# Redesigning a minibinder, one residue at a time

The target is Regulator of ribonuclease activity B domain-containing protein, from Gammaproteobacteria.

Target sequence: MLGAKSMKSNNYERNVKVLEALQDAGSNVDKEHNIEHHFYCVSEESYQKLLELGRSAGYKIMFEGSADYGDGKMWQLDLVKSVKPSIDVLEAQTLELEAFAEKTESDYDGWGTEVEV

Starting binder: NFEIERLKSKVEEFVKLLKKAEKNGNEEAAALPRKMIEIREKDLEFFFSPEEVKRFVEELKKEQ

The predicted pose of the binder on its target:
């Protein structure tokens, strides 16, 4: 398959800013970080499909949960993978996960991690 | 910095959901936004001290 990863994600500027903030906070980017990607779903079907895609792509579940607020239900899913954070790695993950969100009618809501010294 | 504003907005959204669940006495529904706030607090700590983040969240919870 000719799946070139030369494109920027929709979150490129976010990835740059968060990576800069991580480094400014003192993190050693030569160490692996658990990069926790946040998702929001409004249907159980979207949630289950996203979970299947994420696990098939090697992500683990960091958090999952749902709640009914009367005027709608919400599902939250955090998928995690341990990587050495660089802009290239974060862009590859983000492009993949944005595609998963599009396929499943879910929302990709960025990522976070813990500082690693 | 637009990422800071985005993160603050997400915390505000989850605080609203928490207040809605608490107003309705629905502790099961309150558990999710509590966890979501915790997760987003950690994201904000890249930009602010833990004390600043905690104060921000507490002030949101005090709003009518």
């Amino acid at each position: 398959m000719l799946g070139a990863k030369s494109m920027k994600s929709n979150n490129y500027e976010r990835n740059v800013k968060v990576l800069e903030a991580l480094q400014d906070a003192g993190s050693n980017v030569d160490k692996e970080h658990n990069i926790e990607h946040h998702f929001y779903c409004v249907s159980e079907e979207s949630y289950q499909k996203l979970l299947e895609l994420g696990r098939s792509a090697g992500y683990k579940i960091m958090f999952e949960g749902s709640a009914d607020y009367g005027d709608g239900k919400m599902w939250q899913l955090d998928l995690v993978k341990s990587v050495k954070p660089s802009i290239d790695v974060l862009e590859a993950q983000t492009l993949e996960l944005e595609a998963f969100a599009e396929k499943t009618e879910s929302d990709y809501d960025g990522w976070g991690t813990e500082v690693e010294v | 910095n637009f990422e800071i504003e985005r993160l603050k907005s997400k915390v505000e959204e989850f605080v609203k959901l928490l207040k809605k669940a608490e107003k309705n006495g629905n502790e099961e529904a309150a558990a999710l936004p509590r966890k979501m706030i915790e997760i987003r607090e950690k994201d904000l700590e890249f930009f602010f001290s833990p004390e600043e983040v905690k104060r921000f969240v507490e002030e949101l919870k005090k709003e009518q």

All structures and outcomes here are computed rather than measured, with each effect judged by comparing predicted interfaces.

## Round 1: What does D43A do in the binder's second helix?

Result: The variant scores far below the starting design, which remains the baseline.

The binder's D43 hydrogen-bonds to H38, on a strand of the target. Alanine cannot make that bond, and the prediction no longer places the binder reliably. This suggests that the aspartate is a polar anchor.

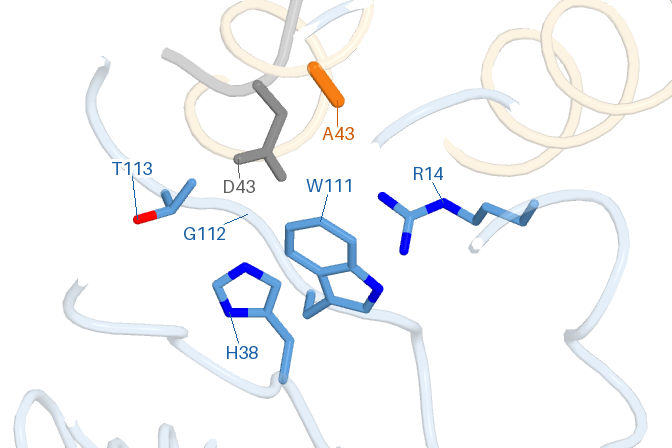
D43A beside target residues R14, H38, W111, G112 and T113, with the old side chain in gray, the new one in orange and the target's residues in blue. Only one of the repeated predictions is pictured each time, with dashes for its possible hydrogen bonds; the text counts only contacts that most of the models share.

## Round 2: How does A21G in the binder's first helix fare?

Result: It outperforms the baseline in silico and is carried forward.

Alanine only grazes the target's Y69, and glycine makes no consistent contact. Elsewhere, the binder's K20 now packs against Y69, while its M36 trades the target's F63 for M74. Glycine usually costs helix stability, but removing the methyl group may let this end settle against the Y69 loop.

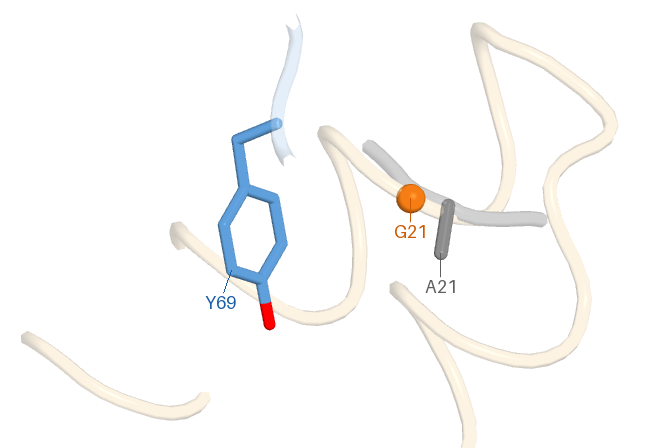
A21G next to the target's Y69.

## Round 3: What happens with F2D, at the start of the first helix?

Result: The design scores about level with the baseline, so F2 stays.

The binder's phenylalanine rests against the target's E13 and R14, whereas aspartate merely brushes K17. Losing the ring makes little difference, so its packing seems dispensable.

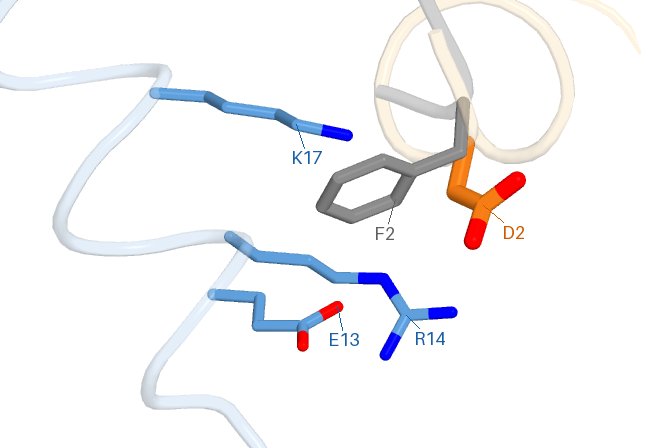
F2D with target residues E13, R14 and K17.

## Round 4: What is the effect of R40M in the second helix?

Result: This variant is expected to be a much weaker binder and is dropped.

The binder's R40 lies against the target's H38 and forms a salt bridge with D109. Methionine is also long and flexible, but lacks the charged tip, and the model finds no dependable binding arrangement. Length alone apparently cannot satisfy this acidic site.

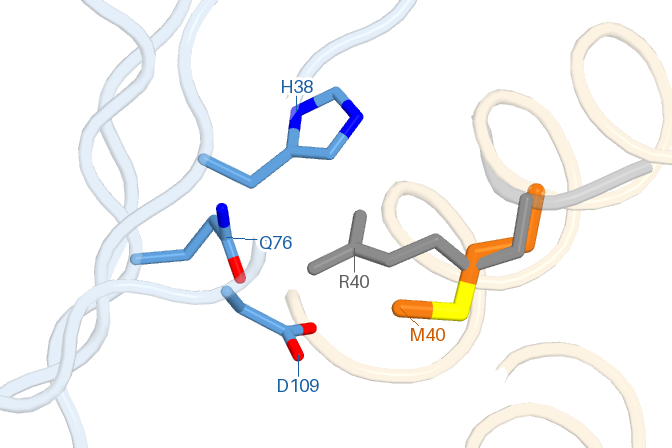
R40M laid onto the earlier design's pose, near target residues H38, Q76 and D109.

## Round 5: How does K20R in the first helix compare?

Result: It performs much like the baseline in silico, and lysine is kept.

The binder's K20 packs on the target's Y69 and pairs with D71. Arginine retains the salt bridge and exchanges the packing for a hydrogen bond to the Y69 backbone, while the binder's M36 moves from the target's M74 back to F63. Either positive side chain seems to serve.

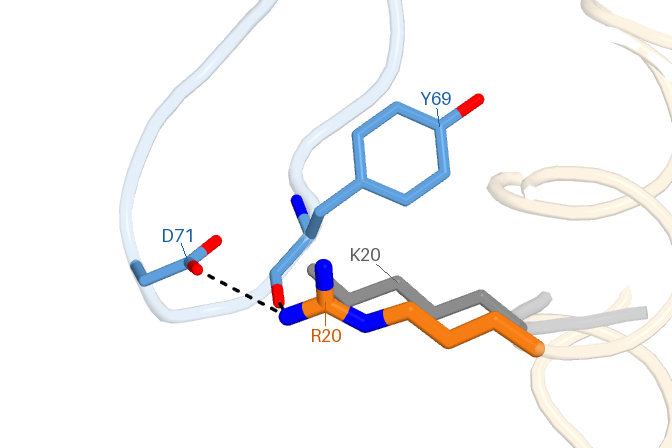
K20R beside the target's Y69 and D71.

## Round 6: What comes of P33R in the second helix?

Result: The replacement underperforms badly in silico and is discarded.

The binder's proline makes only glancing contact with the target's Y69. With arginine, the complex cannot be modelled with confidence, leaving no contacts to compare. A long, charged side chain may be too much for this spot.

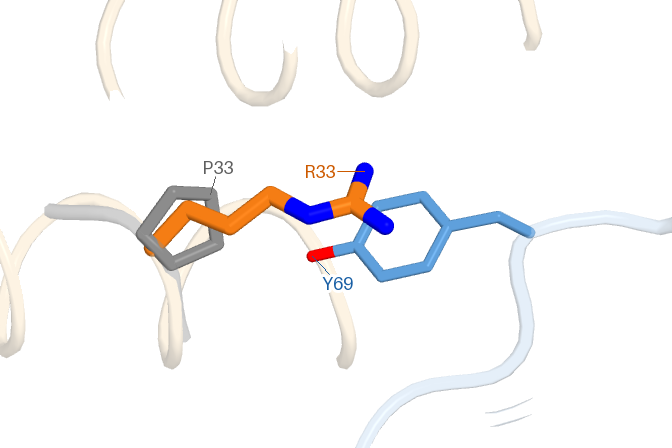
P33R laid onto the earlier design's pose, next to the target's Y69.

## Round 7: What does K20Q do in the first helix?

Result: The design scores far below the baseline, so K20 remains.

Neutral glutamine loses lysine's packing on the target's Y69 and its salt bridge to D71, with no lasting contact in return. The binder's M36 also leaves the target's M74, but that happens harmlessly with K20R. The comparison points to positive charge as the important feature.

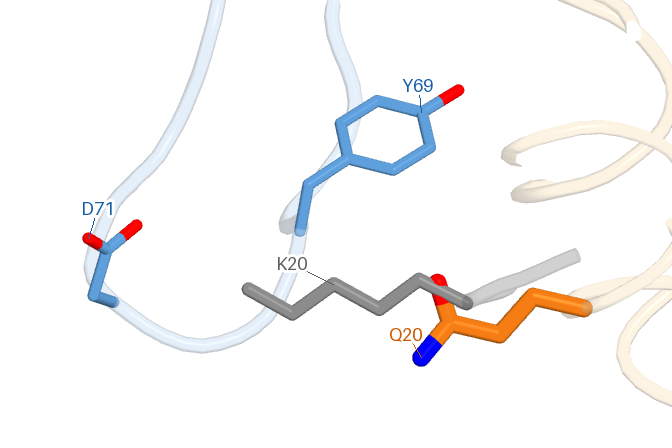
K20Q beside the target's Y69 and D71.

## Round 8: How does A29D, early in the second helix, fare?

Result: A weaker binder is expected, and the baseline stands.

The binder's A29 packs against the target's Y69 and hydrogen-bonds to it through its own backbone. Aspartate instead lies against the target's D68 and bonds to its backbone, bringing like charges together. The binder's I39 gains packing on the target's H38, but K20 loses its salt bridge to the target's D71, and D43 its hydrogen bond to H38. Repulsion may be nudging the binder out of position.

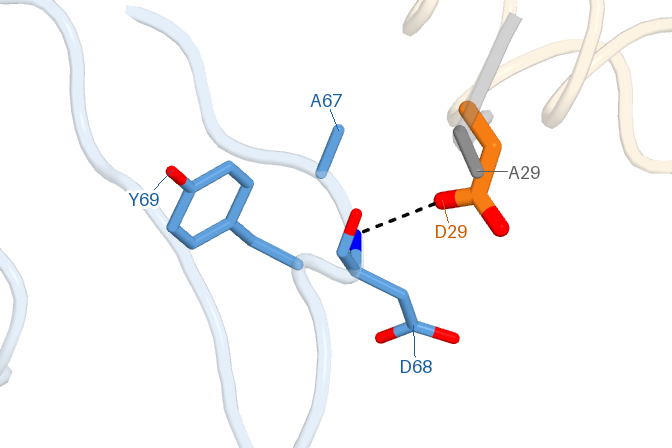
A29D with target residues A67, D68 and Y69.

## Round 9: What happens with P33S in the second helix?

Result: The variant scores above the baseline and takes its place, carrying A21G along.

Where proline hardly reaches the target's Y69, serine hydrogen-bonds to it. Further along, the binder's I39 now packs on the target's H38 and Q76, and its R40 hydrogen-bonds to Q76. Removing proline may relax the helix, but arginine removes it too and fares poorly, so serine's small size and hydroxyl probably matter.

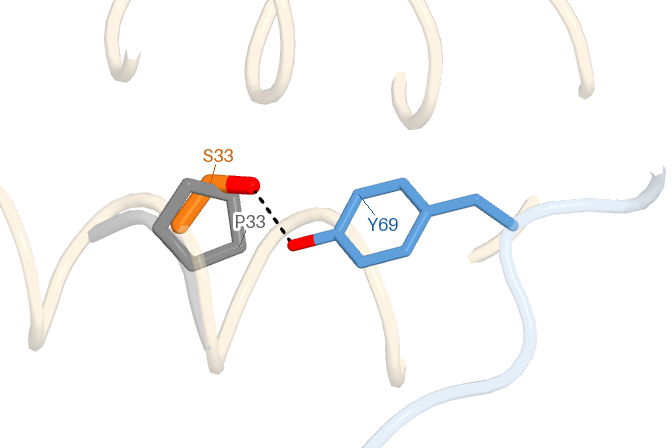
P33S next to the target's Y69.

## Round 10: What is the effect of K35R in the second helix?

Result: It underperforms the baseline in silico and is set aside.

Both lysine and arginine pack on the target's F63, though the binder's D43 loses its packing against the target's H38. The local contacts do not explain the decline, although the broader arginine tip might shift the helix.

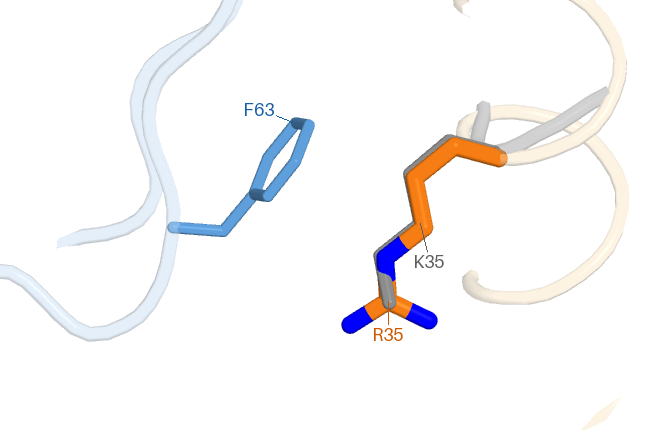
K35R beside the target's F63.

## Round 11: How does M36G in the second helix compare?

Result: Predicted binding is essentially unchanged, and methionine stays.

The binder's M36 packs on the target's Q76, which glycine scarcely reaches. The binder's I39 and R40 also lose hold of Q76, but its F14 and L32 move in to pack there, with L32 adding a backbone hydrogen bond. These neighbours seem to compensate for the missing side chain.

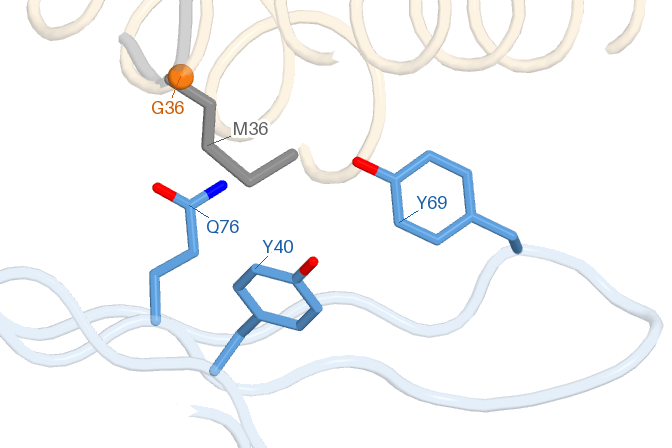
M36G with target residues Y40, Y69 and Q76.

## Round 12: What comes of E3Q, early in the first helix?

Result: The design is expected to be a much stronger binder. It becomes the baseline, with A21G and P33S retained.

The binder's E3 packs on the target's R14 and V18 and forms a salt bridge with R14. Glutamine gives up that bridge and packs on N11 and R14. The binder's R6 leaves the like-charged R14 and hydrogen-bonds to the target's Y108 backbone. Its K10 gains packing and a salt bridge with the target's D107, while its R40 stops packing on H38.

Losing the original salt bridge may free the helix to sit where its positive residues find better partners.

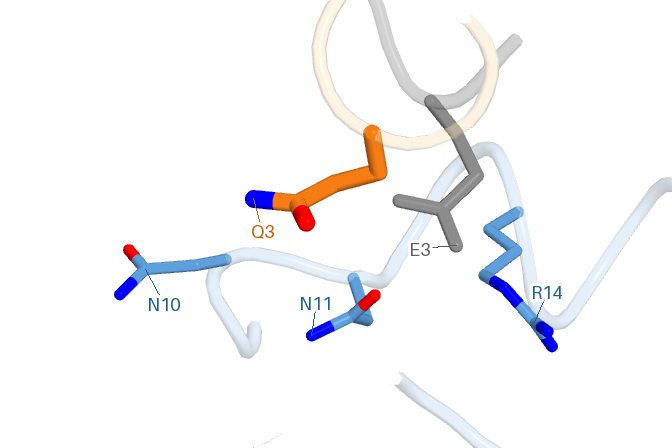
E3Q with the old binder laid onto the new pose, near target residues N10, N11 and R14.

## Round 13: What does E13Q do in the binder's first helix?

Result: It scores about the same as the baseline and is not adopted.

Glutamate and glutamine alike only skim the target's Y40. The same chemical change matters greatly at binder position 3, but this charge appears too peripheral to count.

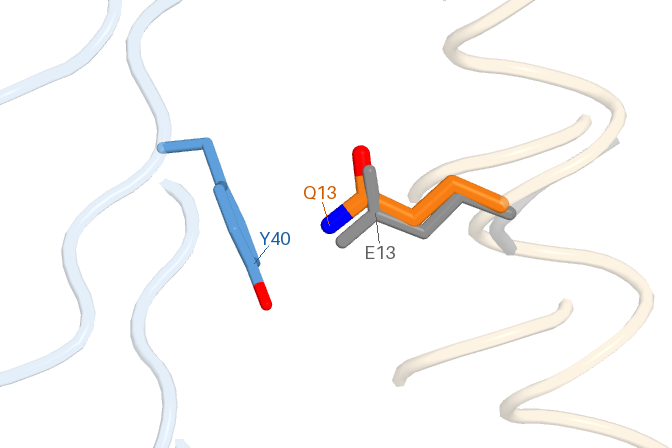
The binder's E13Q near the target's Y40.

## Round 14: How does F14S in the first helix fare?

Result: The replacement scores below the baseline, so phenylalanine is retained.

The binder's F14 packs against the target's Y40, a contact that small, polar serine cannot sustain. The binder's K10 and R40 also lose packing on the target's D107 and D109, respectively. Its K20, L32 and F46 gain packing on the target's Y69, F63 and L22, but apparently not enough to replace the ring.

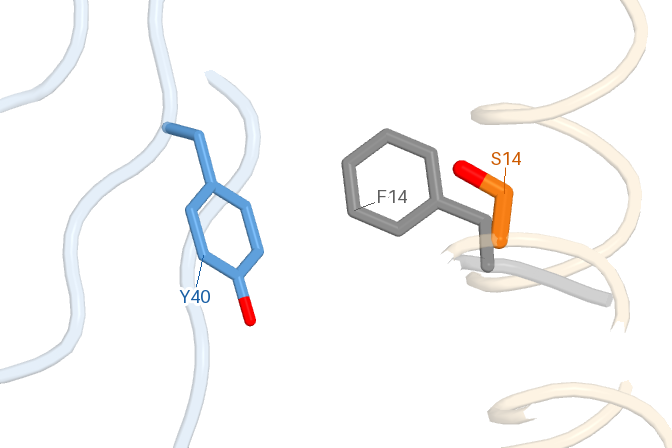
F14S beside the target's Y40.

## Round 15: What happens with N26E, in the loop between the binder's helices?

Result: In silico, it underperforms by a wide margin and is dropped.

The binder's N26 hydrogen-bonds to the backbone of the target's D68. Glutamate, which lacks asparagine's hydrogen-bond donor, only brushes D68, Y69 and G70. Far away, the binder's Q3 leaves the target's R14, and its R6 loses its bonds to Y108 and D109. A negative charge by this acidic loop may displace the whole binder.

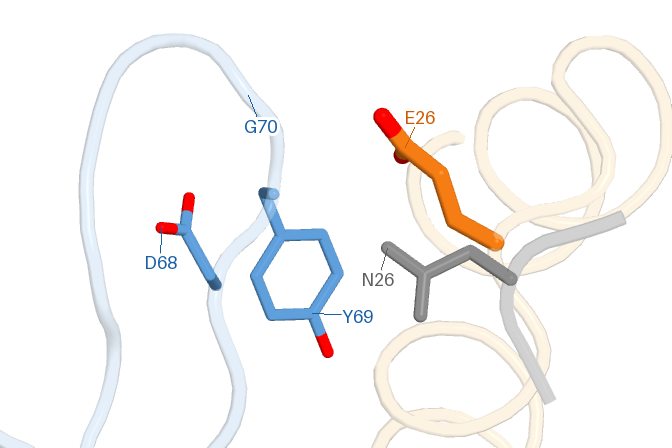
N26E with target residues D68, Y69 and G70.

## Round 16: What is the effect of F47Y, late in the second helix?

Result: The model expects a far weaker binder, and the baseline holds.

The binder's F47 nestles against R14, K17 and V18 on a target helix. Tyrosine packs on the target's A21 instead. The binder's F46 gains the target's L22, while its D43 loses packing on H38. The added hydroxyl may not fit the original site, pushing the ring elsewhere.

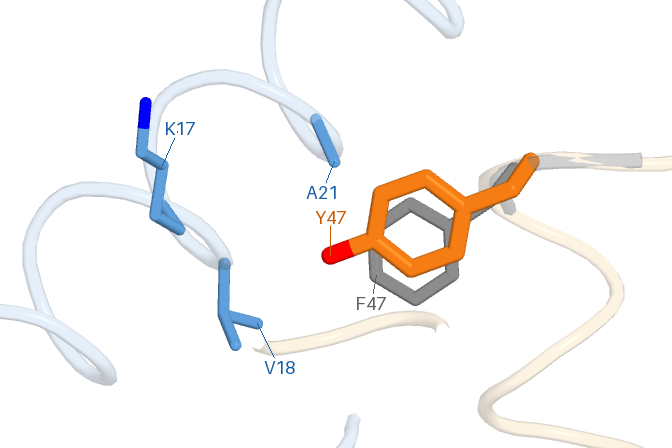
F47Y with the old binder laid onto the new pose, near target residues K17, V18 and A21.

## Round 17: What comes of F47P at the same position?

Result: This variant scores far below the baseline and is not kept.

Proline removes the aromatic ring that packs on the target's R14, K17 and V18, and no trustworthy complex emerges. It may also distort the helix. Taken with tyrosine, this suggests the site favors phenylalanine's particular shape and nonpolar surface.

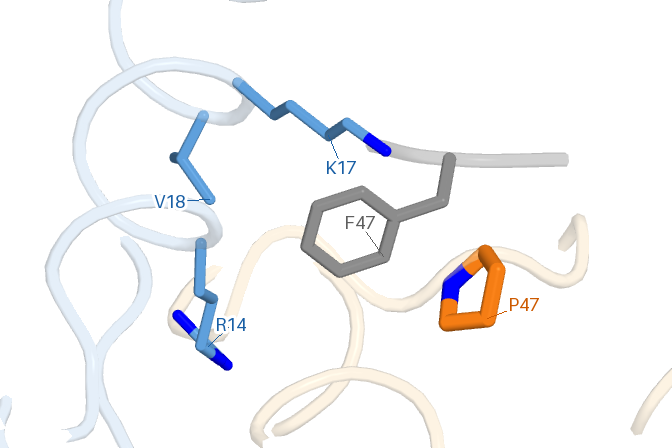
F47P laid onto the earlier design's pose, near target residues R14, K17 and V18.

## The final design

The best design combines E3Q, A21G and P33S. It scores far above the starting binder, with a confidently predicted interface.

Final binder: NFQIERLKSKVEEFVKLLKKGEKNGNEEAAALSRKMIEIREKDLEFFFSPEEVKRFVEELKKEQ

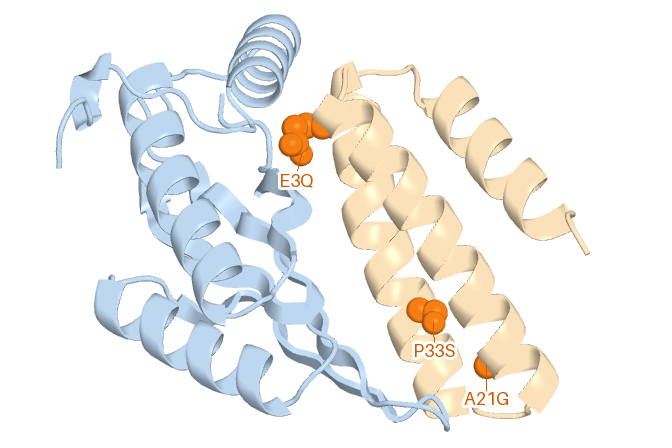
The whole final complex, with the target in pale blue, the binder in pale orange and side chains that differ from the start as orange spheres.

## What this target wants from a binder

The predictions favor positive side chains facing the target's acidic residues: lysine or arginine at binder position 20 for D71, and arginine at 40 for D109. The binder's R6 and K10 also pair with the target's D107 and D109, though neither is tested directly. Aspartate is favored at binder position 43, where it ends up bonding to the target's H38 and R14.

Around the target's D68 and Y69, the model prefers compact, uncharged binder residues: glycine at 21, asparagine at 26, alanine at 29 and serine at 33. For packing, it favors phenylalanine at 14 against the target's Y40, phenylalanine at 47 against R14, K17 and V18, and lysine over arginine at 35 against F63. Glutamine is preferred at binder position 3, even at the cost of a salt bridge, while positions 2, 13 and 36 tolerate the replacements tried.

The predictions argue against acidic side chains near the target's D68, a long side chain at binder position 33, neutral replacements at 20, 40 or 43, and tyrosine or proline at 47.